Scientist: A tryptophan sits in the largely helical binding site of this target, a phage gp6-like head-tail connector protein.

The target is: MLINIELIKQHCRIDHDSEDELLKQYESAAKKYIERQLDRNLYSDNVPEDDSKGLIAEPDIKQAMLMTIAHWYEHRESVVVGSITSTEIEEGVWRLIQPYRIMGV

The starting nanobody is: DVQLVESGGGLVQPGGSLRLSCAASGFTFGDYFMGWFRQAPGKEREFIGAIDFDGSLTFYAISEKGRFTISRDNSKNTLYLQMNSLRPEDTAVYYCAKLDGLGFMFAEFYDYWGQGTLVTVSS

This is the structural model for those sequences.
Amino acid sequence: MLINIELIKQHCRIDHDSEDELLKQYESAAKKYIERQLDRNLYSDNVPEDDSKGLIAEPDIKQAMLMTIAHWYEHRESVVVGSITSTEIEEGVWRLIQPYRIMGV
Amino acid sequence: DVQLVESGGGLVQPGGSLRLSCAASGFTFGDYFMGWFRQAPGKEREFIGAIDFDGSLTFYAISEKGRFTISRDNSKNTLYLQMNSLRPEDTAVYYCAKLDGLGFMFAEFYDYWGQGTLVTVSS
């Protein structure tokens, strides 16, 4: 995992341990989402030598993951807040991760 | 070209069950969240539920809790909707859709849609 489970629970305002395995799945999905946006794999410590596009997950990448997890978790029972909120989260996530794009030829 | 083709709709009696399928082609199916929506005559498209890349996470509209189950088989590029305890108010055209974004509950974040399959729940 790239993010400590207790940080995820703090960010989502979860005060129990009954969903820990579920939250690991949210973290895994958020990681995949950001990796797809960047076309780069994310790592906590070391980028494998054979992954030339690998990226160490810096704090802003982790913040983007937390925003994504929280957005999905808040809507897990489909309590609708309005599509403007989803657009704002997507824009915020993009602003955090776009500097890590591989640009050019 | 991206294509989504729903099937399995039809006439069913109240209390019955139906399984819808959505065959996907033209994209890497396992790279995207997928969603199910429905549209009754004279109403807006309504979110039913969504499923993540590998099916580890499923999300359902509160009104459908416990009656509907979404699943996917990435080896067959197919999305499923199992509907149980059907009621006349479930009569609608059912659509599958491919998510492009984070807002899995809102139709405007889905970039490709199937043509729909009609489900009629009537005596």

How does the binder meet that tryptophan?

Colleague: Every structure and outcome here is predicted, and none is measured. With each chain numbered sequentially, not by an antibody scheme, it is the target's Trp72, surrounded by the binder's Phe33, Phe59, Leu102 and Phe104. CDR1 also meets the target's Arg36, CDR2 lies along Gln25 to Tyr33, and CDR3 reaches His75 and the stretch from Gly82 to Glu90.

Scientist: How does the M105Y mutant compare with the starting baseline in predicted affinity?

Colleague: It falls short. Met105 in CDR3 rests against the target's His75. A stiffer, wider tyrosine may not suit this particular arrangement, but the mutant has no reliable structure to confirm that.

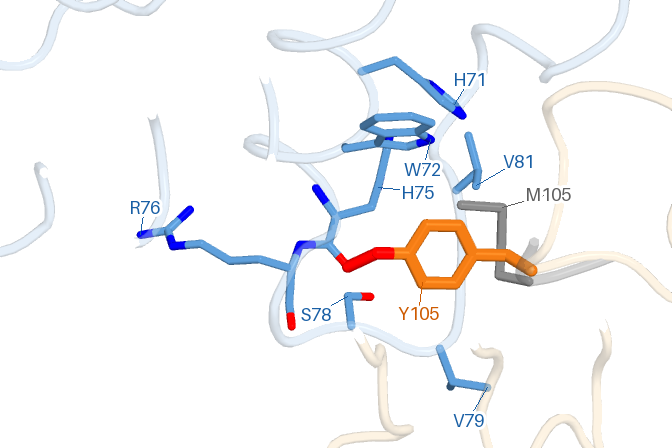
M105Y near the target's Trp72, His75 and Arg76, with the old side chain gray, the new one orange and target residues blue. Dashes in these pictures mark polar contacts in a single prediction; the description keeps to bonds found in a majority of the models.

Scientist: Does F109Y improve or worsen predicted binding?

Colleague: It worsens it. Phe109 in CDR3 lies across the target's Ser83, Ser86, Thr87 and Glu90. An added hydroxyl needs room and a partner, which it may lack here, though its placement is uncertain.

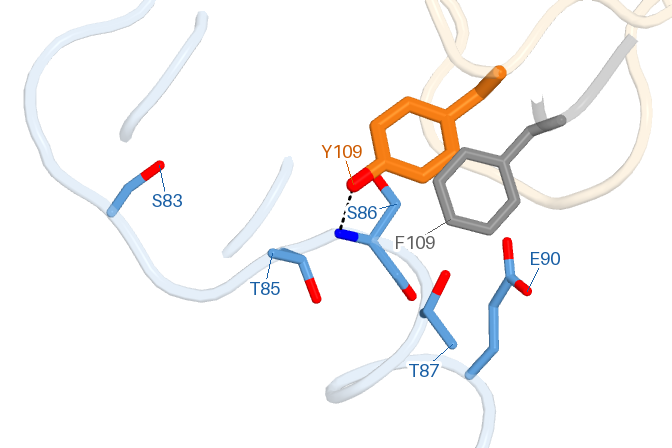
F109Y beside the target's Ser83, Ser86, Thr87 and Glu90.

Scientist: Briefly, how does Y32Q change binding?

Colleague: It erodes predicted binding. Tyr32 in CDR1 leans on the target's Arg36. Aromatic rings offer arginine a broad surface, and glutamine probably supplies less, although its own contacts are unresolved.

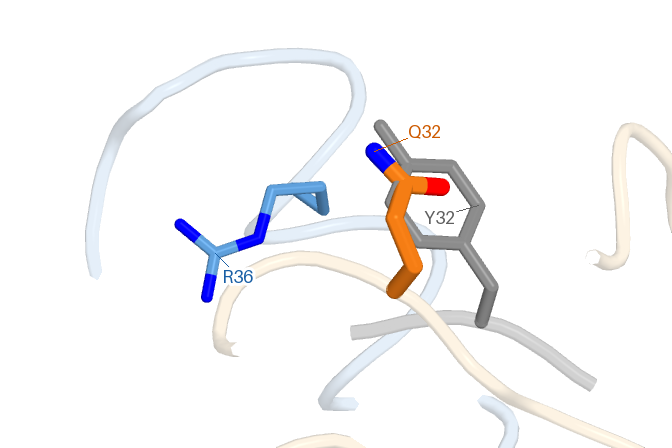
Y32Q beside the target's Arg36.

Scientist: How does F104M compare with the baseline?

Colleague: It is predicted to bind less well. Phe104 in CDR3 touches the target's Trp72 and His75. Methionine cannot be placed with confidence, but a flexible chain plausibly matches those rings less well than another ring does.

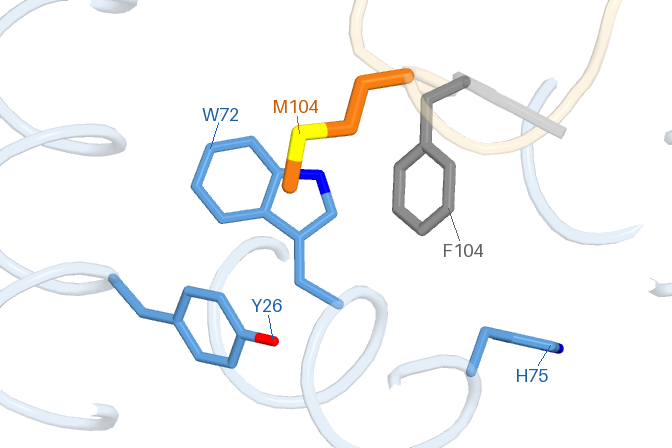
F104M with the target's Tyr26, Trp72 and His75.

Scientist: Do D31Y, S56T, G101H and F104R together help or hurt?

Colleague: They hurt predicted binding. In the baseline, Asp31 meets the target's Arg36, Ser56 meets Gln25, and Gly101 grazes Tyr33 and Glu90. Trading the binder's Phe104 ring for a charge could be costly, but no single mutation can be blamed, and the new geometry is uncertain.

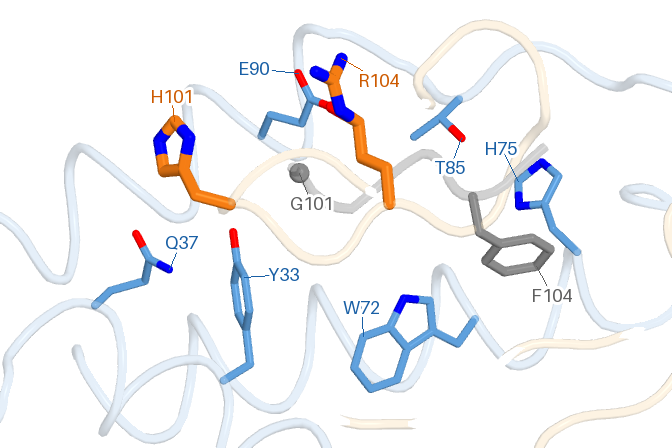
F104R and G101H with the target's Tyr33, Trp72, His75 and Glu90.

Scientist: What does F53Y do to binding?

Colleague: It boosts predicted binding and becomes the baseline. Phe53 in CDR2 lies against the target's Ala29, Lys32 and Tyr33, and tyrosine keeps only Ala29 and Lys32. A more polar ring may suit a spot beside lysine, but the contacts at this position don't explain the gain.

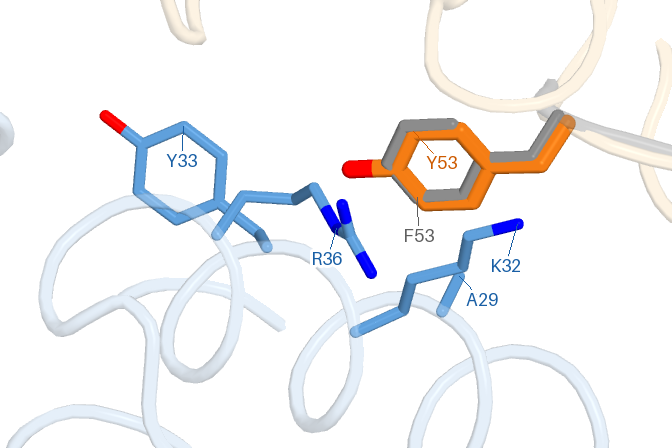
F53Y with the target's Ala29, Lys32, Tyr33 and Arg36.

Scientist: How does G101M with F106S measure up to that baseline?

Colleague: It falls far short in predicted affinity. Gly101 only brushes the target, while Phe106 covers the target's Val81, Gly82 and Ser83. Methionine might crowd CDR3, and serine removes a large packing surface. No dependable structure separates those possibilities.

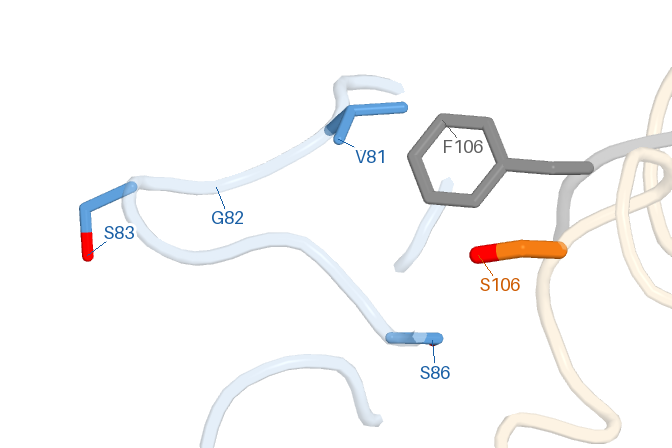
F106S with the target's Val81, Gly82, Ser83 and Ser86.

Scientist: Do Y53R and F104H improve or worsen binding?

Colleague: They worsen it greatly in the prediction, leaving the binder's placement unclear. Arginine would put a positive charge where Tyr53 touches the target's Lys32, and histidine offers the target's Trp72 a smaller, more polar ring. Either could contribute.

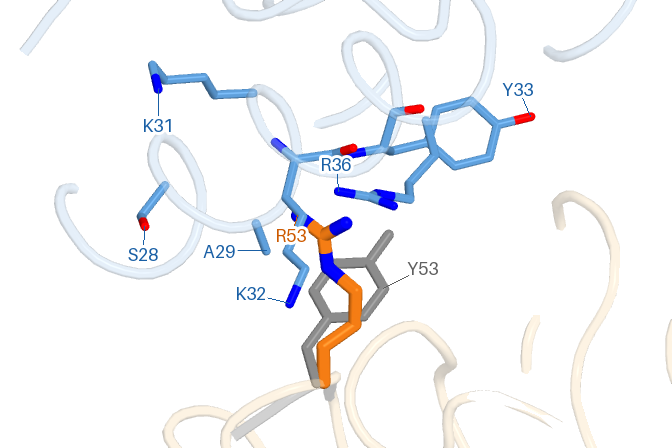
Y53R, laid onto the baseline's pose, near the target's Ala29, Lys32 and Arg36.

Scientist: How do Y53F, S56Q, F104V and F109L change binding?

Colleague: They sharply erode predicted binding. Y53F undoes the earlier gain, and S56Q replaces a serine that now hydrogen-bonds to the target's Gln25. The others remove rings lying against the target's Trp72 and Ser86. The costs may add up, though the resulting contacts are unknown.

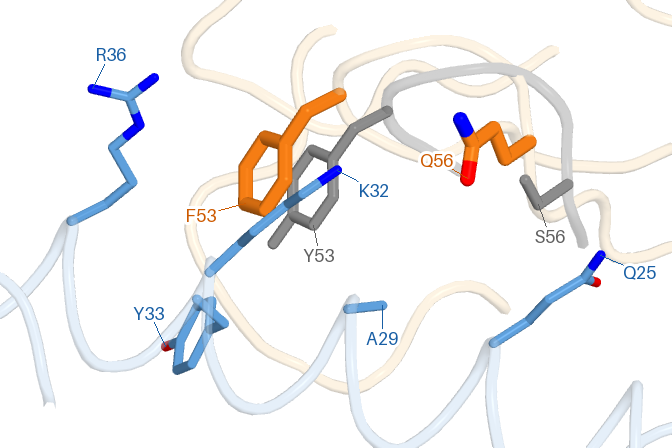
Y53F and S56Q with the target's Gln25, Ala29 and Lys32.

Scientist: Where does D31W with F33Y stand against the baseline?

Colleague: Far below it in predicted affinity, with no trustworthy arrangement. In this baseline Asp31 forms salt bridges with the target's Lys32 and Arg36, which tryptophan cannot do. F33Y also adds a hydroxyl to a ring touching the target's Trp72, so the lost charge is only one suspect.

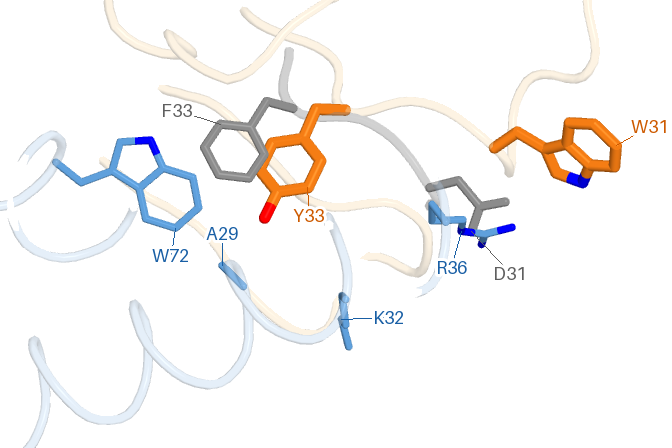
D31W and F33Y with the target's Lys32, Arg36 and Trp72.

Scientist: Do G30R, F33Y, S56T and F109Y help or hurt?

Colleague: They improve predicted binding, and all four enter the baseline. The binder shifts on the target. Gly30's backbone bond to the target's Lys32 gives way to a glancing contact between Arg30 and Arg36, and the binder's ring at 33 leaves Trp72 to graze Ala29. Thr56 hydrogen-bonds to the target's Lys32 instead of Gln25. Tyr109 gives up the target's Thr87 and Glu90 but stays on Ser86, bonding to its backbone.

Elsewhere, the binder's Asp52 and Asp54 gain salt bridges to Lys32 as Asp31 loses its own. Tyr53 moves from the target's Ala29 to Arg36, and framework Phe47 leaves the target's Ser78. Since F109Y hurts alone in the starting design, the gain may depend on this rearrangement as a whole.

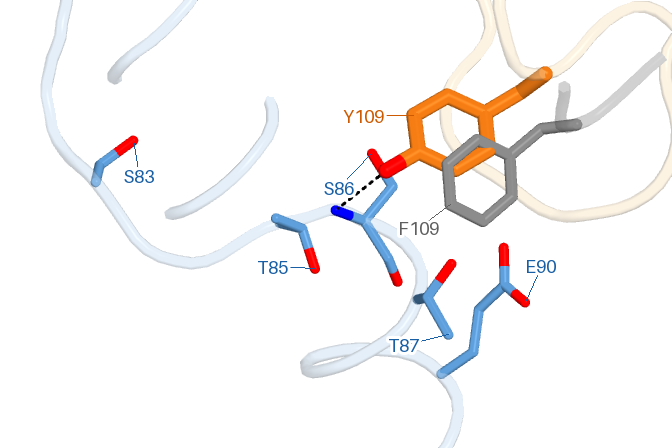
F109Y with the target's Ser86, Thr87 and Glu90.

Scientist: What do Y33N, D52Q, G101S and G103T do to binding?

Colleague: They weaken it severely in the prediction. D52Q removes a charge paired with the target's Lys32. The binder's Tyr33, Gly101 and Gly103 hardly touch the target, but the glycines may let CDR3 bend close to the target's Glu90. Without a settled structure, both explanations are tentative.

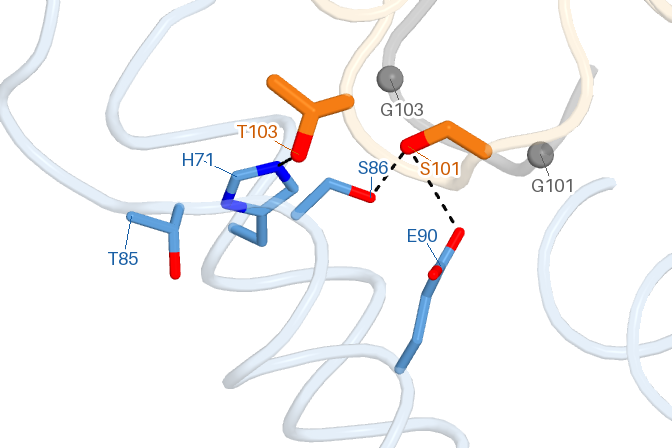
G103T and G101S with the target's His71, Ser86 and Glu90.

Scientist: How does the mutant with T56S, L99I, G101D and M105Y compare?

Colleague: It is predicted to bind far less well, and its contacts are unresolved. In the baseline, Thr56 bonds to the target's Lys32, Met105 touches Trp72 and His75, and Leu99 has no steady partner. Aspartate at 101 might be repelled by the target's Glu90, or simply not fit where glycine does.

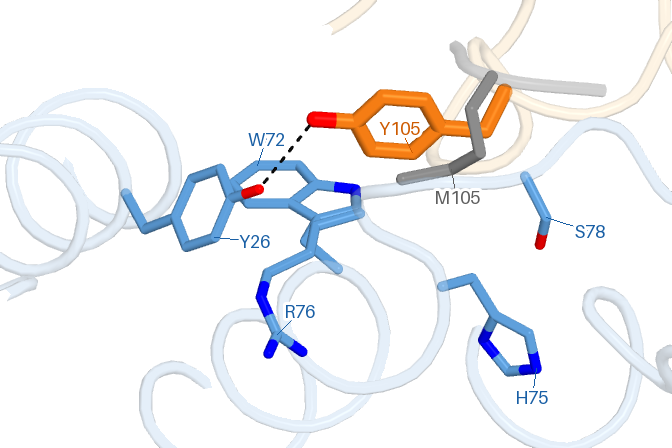
M105Y with the target's Tyr26, Trp72, His75 and Ser78.

Scientist: Does M105Y alone improve or worsen this baseline?

Colleague: It improves predicted binding and is kept. Tyrosine retains methionine's contacts with the target's Trp72 and His75, adds Tyr26 and Arg76, and hydrogen-bonds to Tyr26. The same mutation hurts the starting design, so the shifted binder probably gives the ring a better place. It also suggests that the previous mutant's loss involves its other mutations.

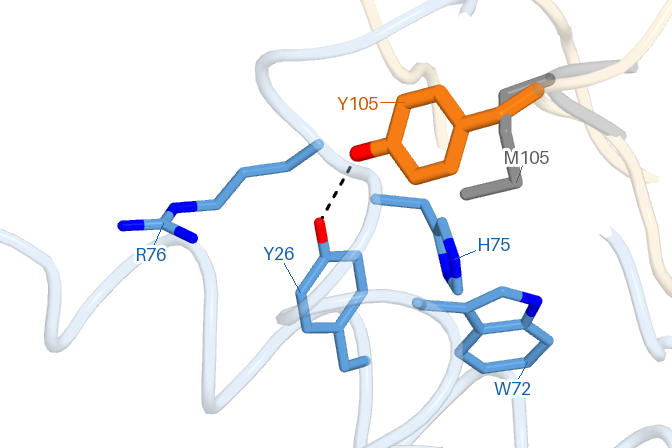
M105Y with the target's Tyr26, Trp72, His75 and Arg76.

Scientist: How do R30T and D54Y change binding?

Colleague: They erode predicted binding heavily. Arg30 only skims the target's Arg36, whereas Asp54 forms a salt bridge with Lys32. Replacing that acid with a bulky neutral ring is the likelier cause, though it is not isolated and the mutant's placement is doubtful.

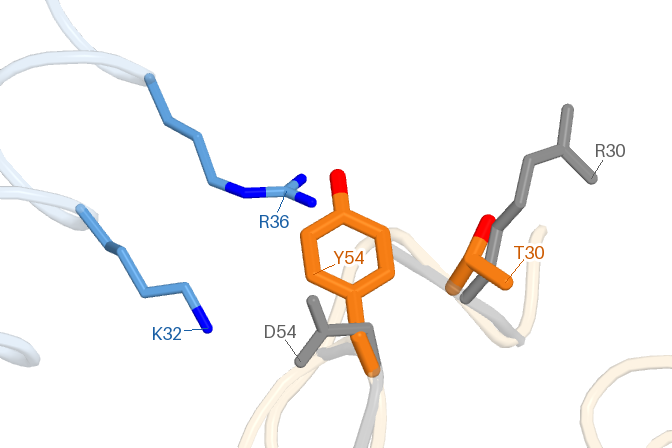
D54Y and R30T, laid onto the baseline's pose, near the target's Lys32 and Arg36.

Scientist: How does Y53E fare against the baseline?

Colleague: It falls far short in predicted affinity. Tyr53 rests on the target's Arg36, so an acid might look attractive, yet no convincing complex emerges. The position seems to need a ring's broad surface more than a complementary charge.

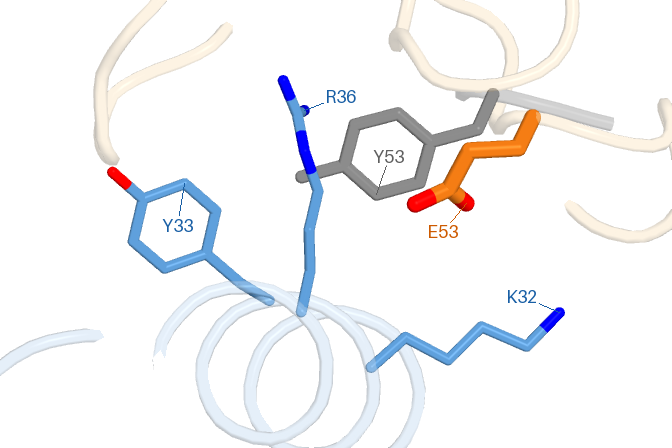
Y53E with the target's Lys32, Tyr33 and Arg36.

Scientist: Do R30G and F106E improve or worsen binding?

Colleague: They improve predicted binding, and both join the baseline. Position 30 still only skims the target's Arg36. Phe106 by now lies against the target's His71 and His75, and glutamate keeps His75 while gaining a hydrogen bond to Ser86. That bond may help, as may removing a positive charge near Arg36, but their shares cannot be separated.

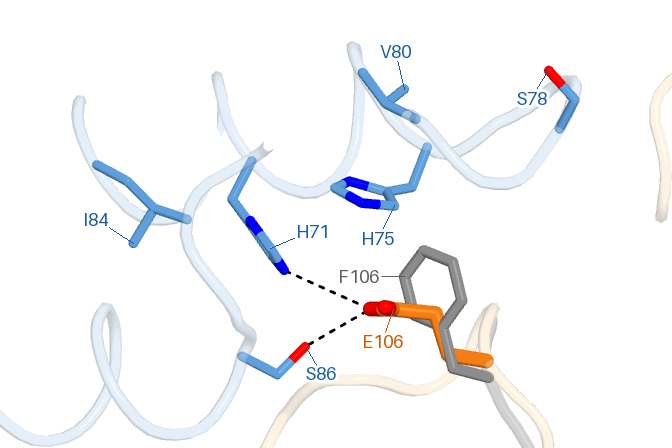
F106E with the target's His71, His75 and Ser86.

Scientist: What does L102F do to binding?

Colleague: It erodes predicted binding. Leu102 in CDR3 nestles against the target's Tyr33, Ile89 and Glu90, with backbone hydrogen bonds to Trp72 and Glu90. Phenylalanine adds packing against Thr68, Trp72 and Ser86 but loses the bond to Glu90. The larger ring may displace the backbone, costing more than the extra contact returns.

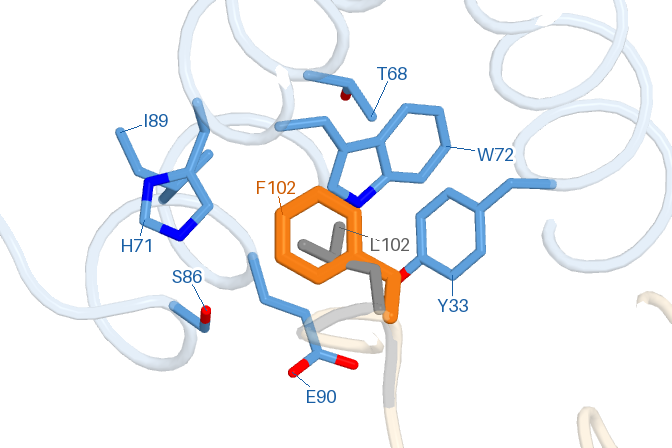
L102F with the target's Tyr33, Thr68, Trp72, Ile89 and Glu90.

Scientist: Which design comes out best overall?

Colleague: The one carrying F33Y, F53Y, S56T, M105Y, F106E and F109Y, with position 30 back at glycine. It is predicted to bind far better than the start, and its interface is modelled confidently.

Its sequence is: DVQLVESGGGLVQPGGSLRLSCAASGFTFGDYYMGWFRQAPGKEREFIGAIDYDGTLTFYAISEKGRFTISRDNSKNTLYLQMNSLRPEDTAVYYCAKLDGLGFYEAEYYDYWGQGTLVTVSS

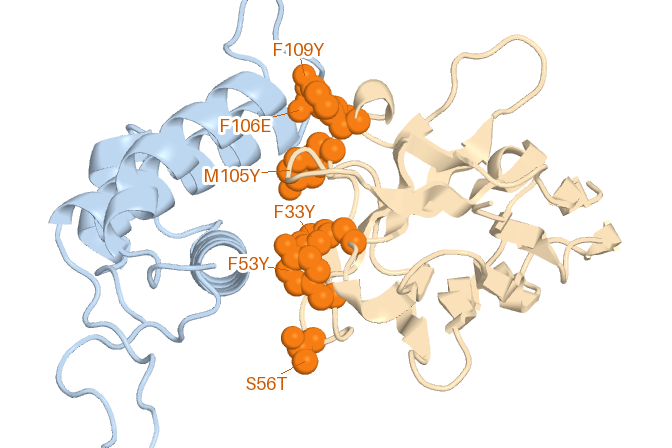
The whole final complex, with the target pale blue, the binder pale orange and side chains that differ from the start as orange spheres.

Scientist: What does this target want from a binder?

Colleague: Around the target's Lys32 and Arg36, the predictions favor acids flanking an aromatic ring. The binder's Asp52 and Asp54 pair with Lys32, Thr56 hydrogen-bonds to it, Asp31 pairs with Arg36, and Tyr53 lies against that arginine. Nearby, the binder's Leu57 and Phe59 cover the helix around Ala29.

Around the target's Trp72, they favor a CDR3 with leucine at 102, its backbone bonds intact, and phenylalanine at 104. In the shifted arrangement, tyrosine at 105 reaches the target's Tyr26, while Glu106 and Tyr109 hydrogen-bond to its Ser86.

They disfavor glutamate at binder position 53, a bulkier ring at 102, and, in the starting design, losing the rings at 32 or 104. Mutants that replace Asp31, Asp52, Asp54 or Gly101 all fare worse, though always with other mutations present. The tyrosines at 105 and 109 each hurt the starting design yet belong to the best one, so a side chain needs judging in the arrangement it will occupy.